Designing a minibinder against an archaeal cytidyltransferase-like protein

A phenylalanine stands out from one helix of the target, an archaeal cytidyltransferase-like domain-containing protein, and side chains of the starting 69-residue minibinder gather around its ring.

Target sequence: MKKVMAFGSFDVLHKGHEHYLKEAKSYGDYLIVVAARDENILKFKSTNPKYDENYRLGEVKKLGFVDEAVLGNKEDVFKVLEKFKPDVICLGYDQKSGNLEEELKKRGLKAEIVRAKSFKPEIYKSSKLK

Starting binder: QSRRERRRRRLDRLFLRLANEFKREFGEEAFEDPKLLRSFMKKKFGDDPEMHEGFRSFFAQFAFFNMLD

Modelled complex:
């Protein structure tokens, strides 16, 4: 069973999010989606989402191709990698892998990092829908 | 208990301010430049290893979240 993990805030869920998650599913057999916690969005992005974390999680769970949806870890946002040990991490088209490879190495984890293709970013980026 | 929580929140606010300063000065491309981050931390904290470790850990999460949608 090939586990794929995808991340996002998923505030105001839209077709861009759905395309991202469908592409993530295509990399394996079991898609785990991690929705960011409200406090982490505030802490690291200095903004409050339009919808709270439980609402956003519920909307992601309604997507039939999502096998598991969870909230991120409050104290260590990378803790979900240790819990689920995905085989593939699918980043959004504009996300940088940054320090992610280093975080995997520090935690003794191996995962392939892949990047989803863009889908009409001029229309569906969350900052334009808020 | 409460005092430790307040100190952590103060550190988080400081680290967020500095991480945003780094982002404004160098841009998001610099999030993948460990030498630049190290020189930035030395300028802000000197050679304080606890502050370097704390900020590096905070910055990893900051960088990751700044790219989420």
């Amino acid at each position: 069973m090939k586990k794929v993990m995808a991340f996002g805030s998923f505030d105001v869920l839209h077709k861009g999010h759905e395309h991202y998650l469908k592409e993530a599913k295509s990399y394996g057999d079991y898609l785990i989606v991690v929705a960011a916690r409200d406090e982490n969005i505030l802490k690291f992005k200095s903004t409050n989402p339009k919808y709270d974390e439980n609402y956003r999680l519920g909307e992601v769970k309604k997507l039939g191709f999502v096998d598991e949806a969870v909230l991120g870890n409050k104290e260590d946002v990378f803790k979900v990698l240790e819990k689920f040990k995905p085989d593939v991490i699918c980043l959004g088209y504009d996300q940088k892998s940054g320090n992610l490879e280093e975080e995997l190495k520090k935690r003794g984890l191996k995962a392939e990092i892949v990047r989803a293709k863009s889908f009409k970013p001029e229309i569906y980026k969350s900052s334009k829908l808020k | 208990q409460s005092r430790r929580e307040r100190r952590r929140r103060r550190l988080d606010r400081l680290f967020l301010r500095l991480a945003n300063e780094f982002k404004r000065e160098f841009g998001e491309e610099a999030f993948e430049d460990p030498k630049l981050l190290r020189s930035f931390m030395k300028k802000k904290f000197g050679d304080d290893p606890e502050m370097h470790e704390g900020f590096r850990s905070f910055f990893a999460q900051f960088a990751f979240f700044n790219m989420l949608d």

That phenylalanine is target F44, which the binder meets with helices 1 and 4. Binder helix 2 lies by the target's K96 loop, and the binder's tail reaches target F7, G8 and S9. Every structure and binding outcome here comes from computation rather than measurement. Each trial makes one or more swaps in the reference, meaning the best binder so far.

Trial 1. F62Y adds a hydroxyl to a helix 4 ring that rests on target F44. Taken on its own, the swap appears binding-neutral in the prediction, and the reference stands. The tyrosine rests on F44 too, so the shared ring probably does the work.

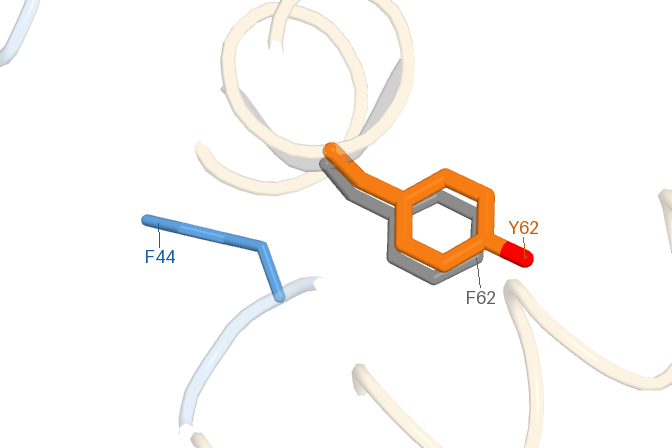
F62Y beside target F44, with the old side chain gray, the new one orange and the target residue blue. Only one of the repeated predictions is pictured each time, with dashes for its possible hydrogen bonds; the text counts only contacts that most of the models share.

Trial 2. Q61R and L68N come together. Binder Q61, on helix 4, touches target F44, V77 and F78 and hydrogen-bonds to the V77 backbone; tail residue L68 lies against target F7 and G8, its backbone bonded to K45. The binder with both swaps is predicted to underperform the reference badly and is dropped. No reliable pose emerges, so contacts cannot apportion the blame.

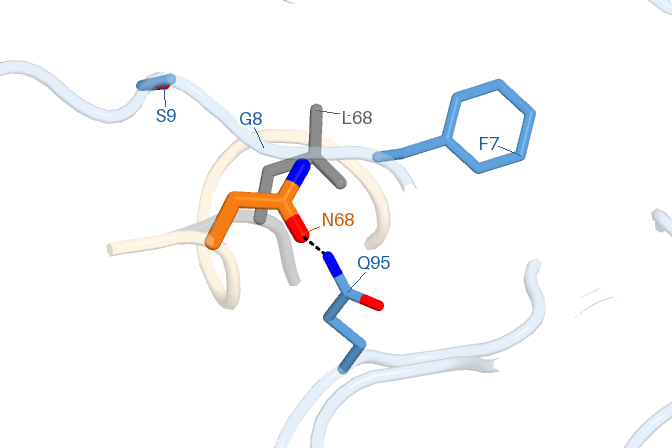
L68N with target F7, G8, S9 and Q95.

Trial 3. F64R and M67V alter helix 4, where binder F64 meets target F7 and F78, and binder M67 meets target Q95 and K96. With the pair in place, modelled binding drops, and neither is kept. The binder's placement is uncertain. A charge among aromatic rings could be costly, but neither swap is isolated.

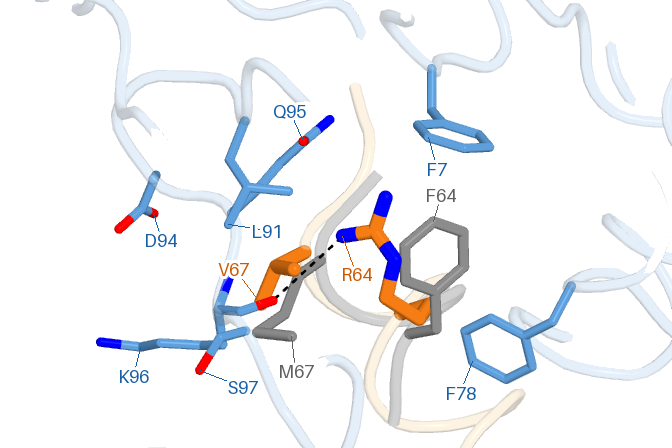
F64R and M67V with target F7, F78, Q95, K96 and their neighbors.

Trial 4. E28W replaces a helix 2 glutamate that grazes target K96. The variant is predicted to bind about as tightly as the reference, which stays. Tryptophan settles against K96, while binder N66, L68 and D69 lose hydrogen bonds to the target, perhaps cancelling any gain.

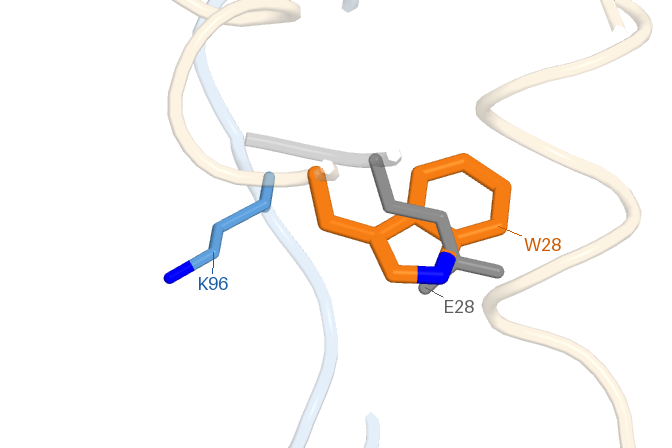
E28W beside target K96.

Trial 5. L16A shortens a helix 1 leucine that presses on target K43 and F44. On its own, the swap appears to favor binding in the model, and this design becomes the reference. Alanine only brushes K43. Lost contact does not itself explain a gain, though the smaller side chain may let the binder sit more comfortably around target F44.

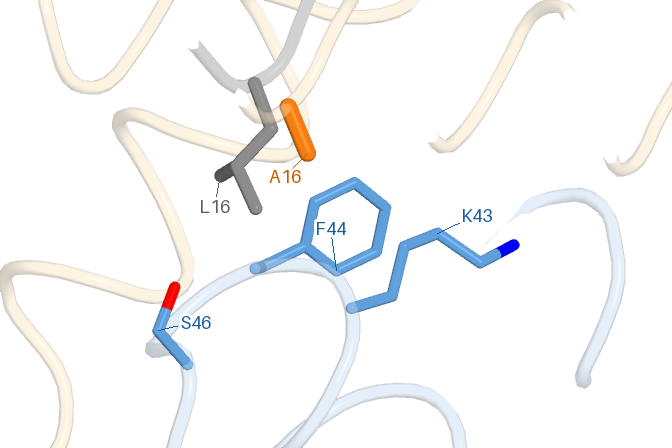
L16A with target K43, F44 and S46.

Trial 6. F65I and D69Q are paired. Binder F65, on helix 4, contacts target A36, N40, F44, K45 and V77; the binder's terminal D69 bonds backbone to backbone with target S9. The variant is predicted to outbind the reference, and both swaps carry forward. Isoleucine retains F44, K45 and V77, while glutamine adds a backbone bond to target F10. Less crowding or less negative charge could be responsible.

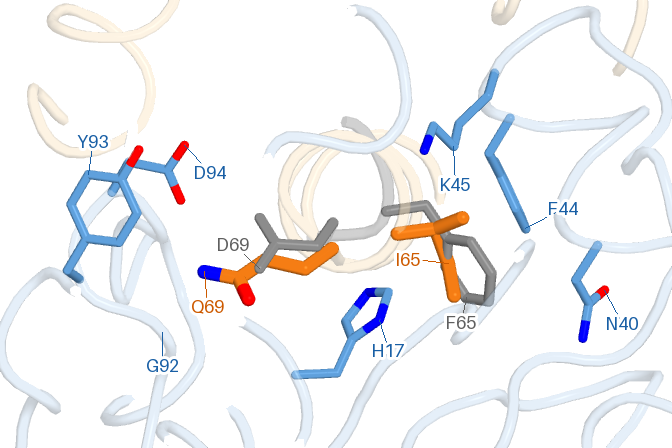
F65I and D69Q with target residues including H17, N40, F44 and K45.

Trial 7. I65V trims a carbon from the new isoleucine, which sits against target F44, K45 and V77. Binding rises, per the model, and the valine design becomes the reference. The same partners remain, suggesting that a compact, branched side chain fits this space with less strain.

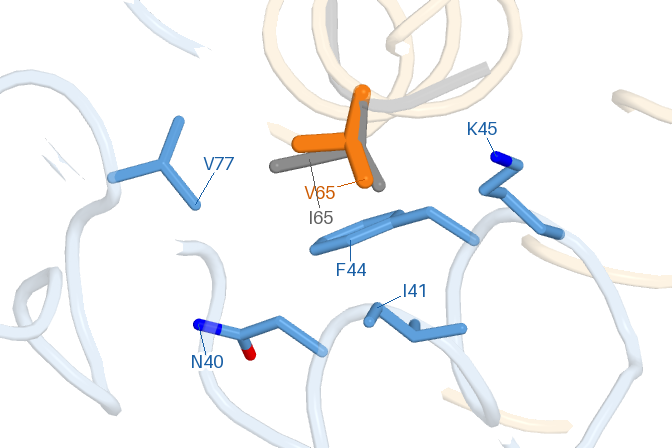
I65V with target N40, I41, F44, K45 and V77.

Trial 8. A63T enlarges a helix 4 alanine that skims target K96 and G98. The computed complex is about as tight as before, so the reference is unchanged. Threonine finds no lasting target contact, consistent with a position at the interface's edge.

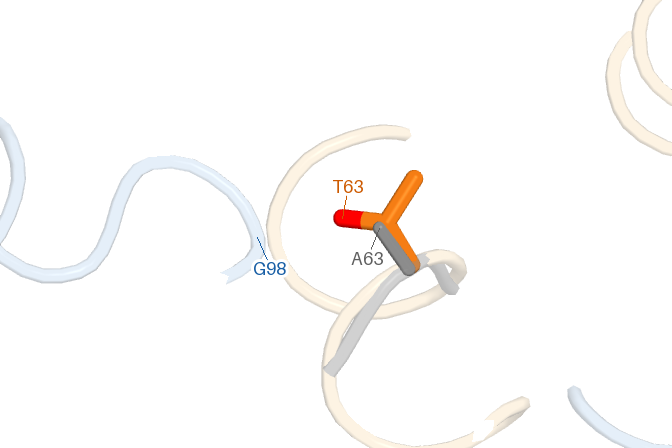
A63T near target G98.

Trial 9. L68N now comes alone, replacing the tail leucine that lies on target F7 and G8 and bonds through its backbone to K45. By itself, it is predicted to disfavor binding strongly, and leucine stays. Asparagine still touches F7 and hydrogen-bonds to target Q95, but binder Q69 loses its backbone bonds to target F10 and H17. Leucine's nonpolar bulk probably anchors the whole tail.

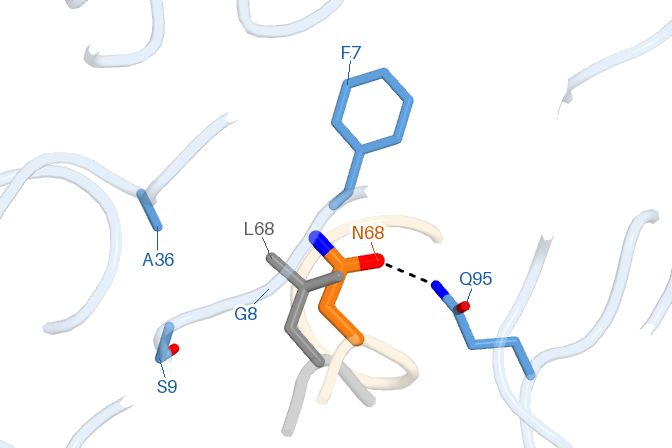
L68N with target F7, G8, S9, A36 and Q95.

Trial 10. E29S removes a helix 2 charge in glancing contact with target K96. The binder with this swap roughly matches the reference in predicted binding and is not adopted. Serine has no steady target partner, and the glutamate apparently contributes little.

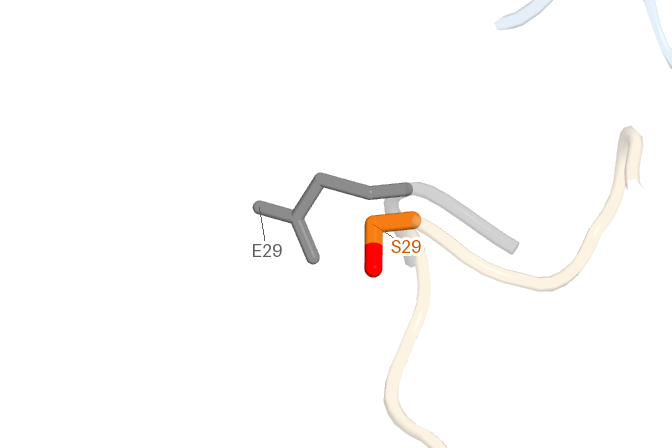
E29S, with no target residue near enough to draw.

Trial 11. F64Y adds a hydroxyl to the helix 4 ring lying against target F7 and F78. Modelled binding drops, so phenylalanine remains. Tyrosine keeps both partners and reaches target V77, but binder V65 loses V77, and binder F58 and M67 lose target K43 and Q95, respectively. Accommodating a polar tip in this nonpolar patch may shift the helix.

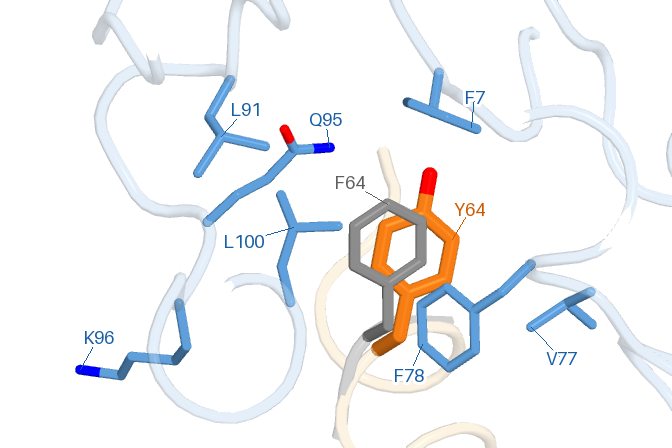
F64Y with target F7, V77, F78 and surrounding residues.

Trial 12. E28K reverses the charge of the helix 2 glutamate that grazes target K96. The variant is expected to bind about as tightly as the reference, which is retained. Lysine makes the same marginal contact. With glutamate, tryptophan and lysine faring alike, this position seems permissive.

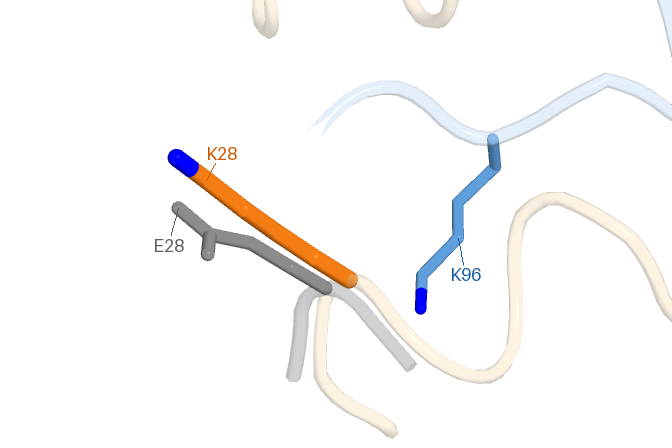
E28K beside target K96.

Trial 13. V65W puts the largest side chain where valine meets target F44, K45 and V77. Taken alone, it appears to disfavor binding heavily in the model and is discarded. Tryptophan gains target A36 and gives up K45, while binder L68 loses its hold on target G8 and K45. The bulky ring likely pushes the tail out of position.

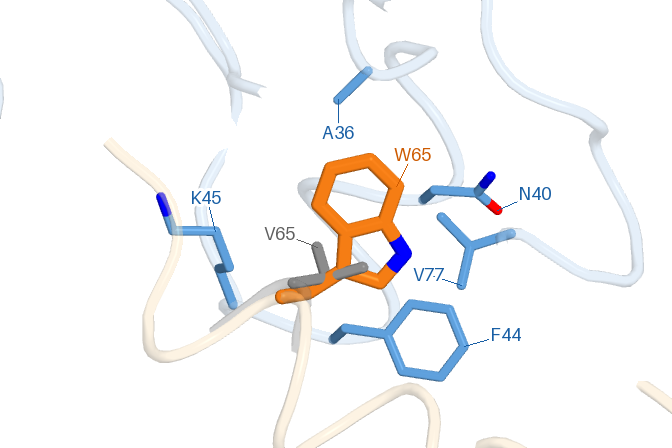
V65W with target A36, N40, F44, K45 and V77.

Trial 14. A16D and E32Q change helices 1 and 2. Binder A16 brushes target K43, and binder E32 hydrogen-bonds to the backbone and side chain of target S97. The variant is predicted to fall far short of the reference, and neither swap survives. Aspartate merely grazes K43, while glutamine trades the S97 bonds for contact with target K96 and G98. Either a poorly paired charge or the lost bonds could be the cause.

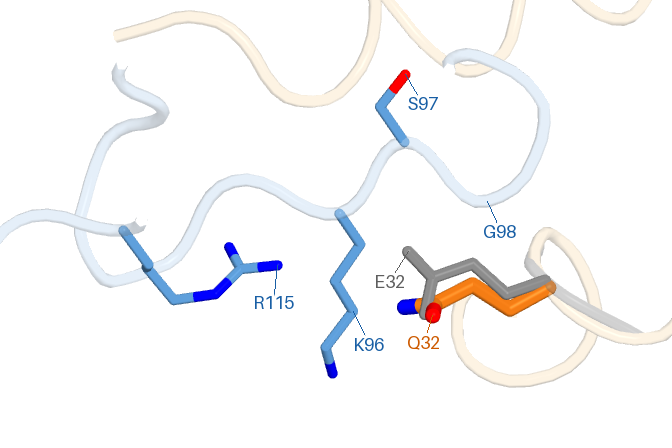
E32Q with target K96, S97, G98 and R115.

Trial 15. F64M exchanges the helix 4 ring beside target F7 and F78 for a flexible nonpolar chain. Binding falls, according to the model, and the reference holds. Methionine touches both rings, but binder V65 again loses target V77. Since tyrosine also falls short, the patch seems to prefer a side chain that is both flat and wholly nonpolar.

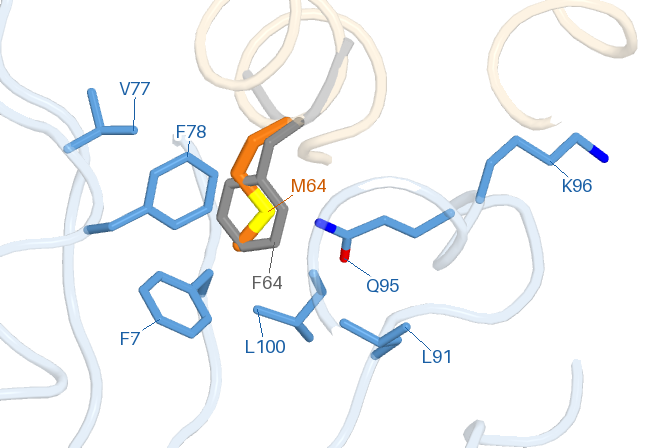
F64M with target F7, V77, F78 and surrounding residues.

Trial 16. Q61R is tried alone, replacing the helix 4 glutamine that touches target F44, V77 and F78 and bonds to the V77 backbone. The predicted complex is less tight than the reference, so glutamine stays. Arginine loses F78, bonds to the target's E75 backbone instead, and sits near target K43. Repulsion between these positive charges plausibly compounds a poorer fit.

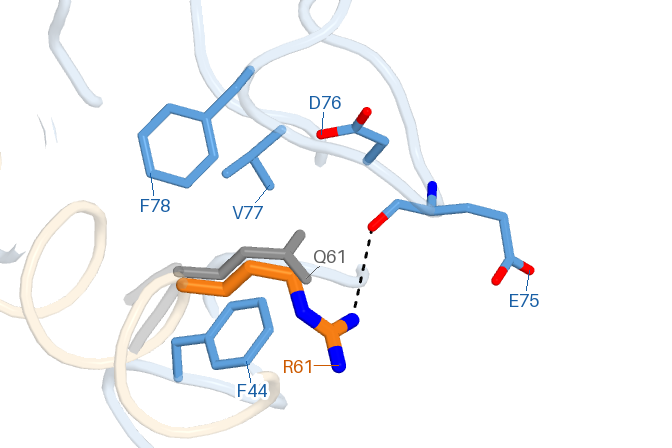
Q61R with target F44, E75, D76, V77 and F78.

Trial 17. F58V shrinks a helix 4 residue that leans on target K43 and F44. In isolation, it is predicted to disfavor binding and is left behind. Valine scarcely reaches F44, and the salt bridge between binder D12 and target K43 disappears. The larger ring probably covers F44 while steadying that lysine.

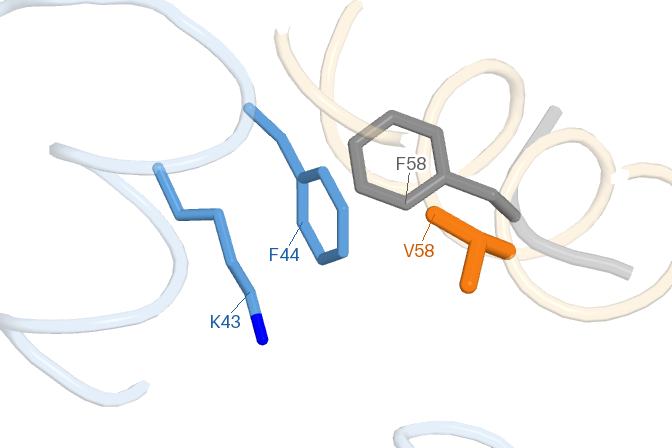
F58V with target K43 and F44.

Trial 18. Q61H and V65F change residues a turn apart on helix 4, both touching target F44 and V77. This binder is predicted to underperform the reference by a wide margin and is set aside. Histidine loses target F78 and the V77 backbone bond, phenylalanine spreads onto target A36 and N40, and the tail loses bonds to target K45 and H17. Crowding would fit the other results at position 65, but histidine may share the blame.

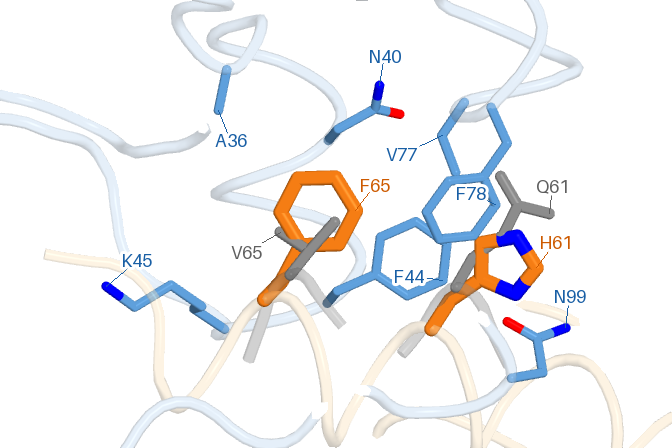
V65F and Q61H with target residues including A36, N40, F44, K45, V77 and F78.

Trial 19. A63Y places a large ring on helix 4 where alanine skims target K96 and G98. Computed binding drops, and alanine is kept. Tyrosine only grazes those residues and target N99, while binder E32 loses its bond to the target's S97 backbone. There may be room here for threonine, but too little for a ring.

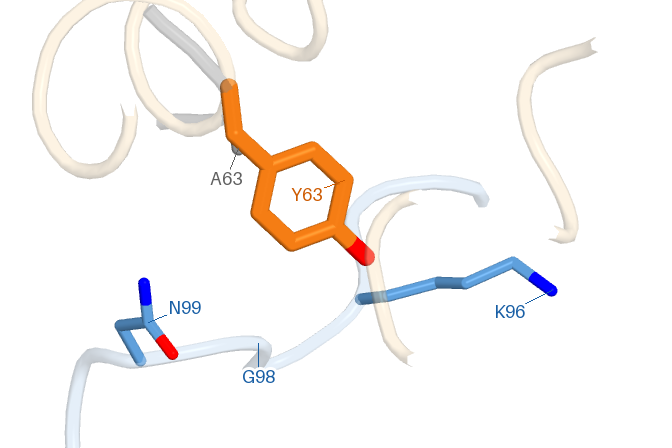
A63Y with target K96, G98 and N99.

The best design overall is the reference from trial 7, carrying L16A, F65V and D69Q. It is predicted to bind far better than the start, and its interface is modelled with confidence.

Final binder: QSRRERRRRRLDRLFARLANEFKREFGEEAFEDPKLLRSFMKKKFGDDPEMHEGFRSFFAQFAFVNMLQ

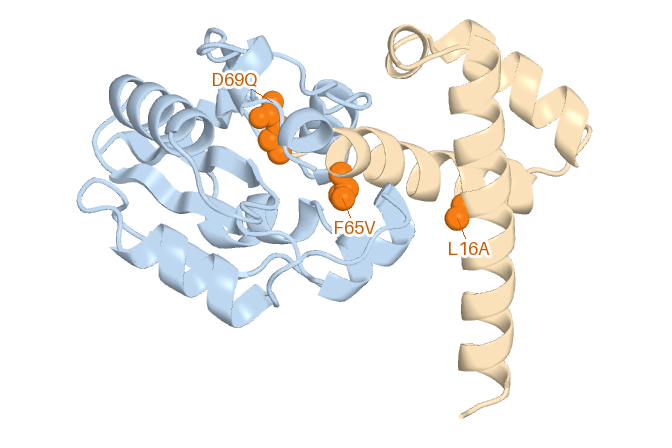
The whole final complex, with the target pale blue, the binder pale orange and side chains that differ from the start as orange spheres.

Against this target, the predictions favor an interface carried by binder helix 4 and the tail. Around target F44, they favor phenylalanine at binder position 58, phenylalanine or tyrosine at 62, and compact valine at 65, with glutamine at 61 bonding to the target's V77 backbone. Target F7 and F78 suit phenylalanine at binder position 64. In the tail, leucine at 68 appears to position the backbone of binder Q69 against target F10 and H17, although the contribution of that glutamine's side chain is never isolated.

Elsewhere on the binder, the predictions favor small alanine at 16 and tolerate the changes tried at 28 and 29. Keeping binder E32 paired with target S97 looks prudent, though the evidence comes from a double swap. They argue against large rings at 63 or 65, arginine at 61, a small residue at 58, a hydroxyl or flexible chain at 64, and polar asparagine at 68. Throughout, a snug fit that preserves neighboring hydrogen bonds seems to matter more to predicted binding than reaching additional target residues.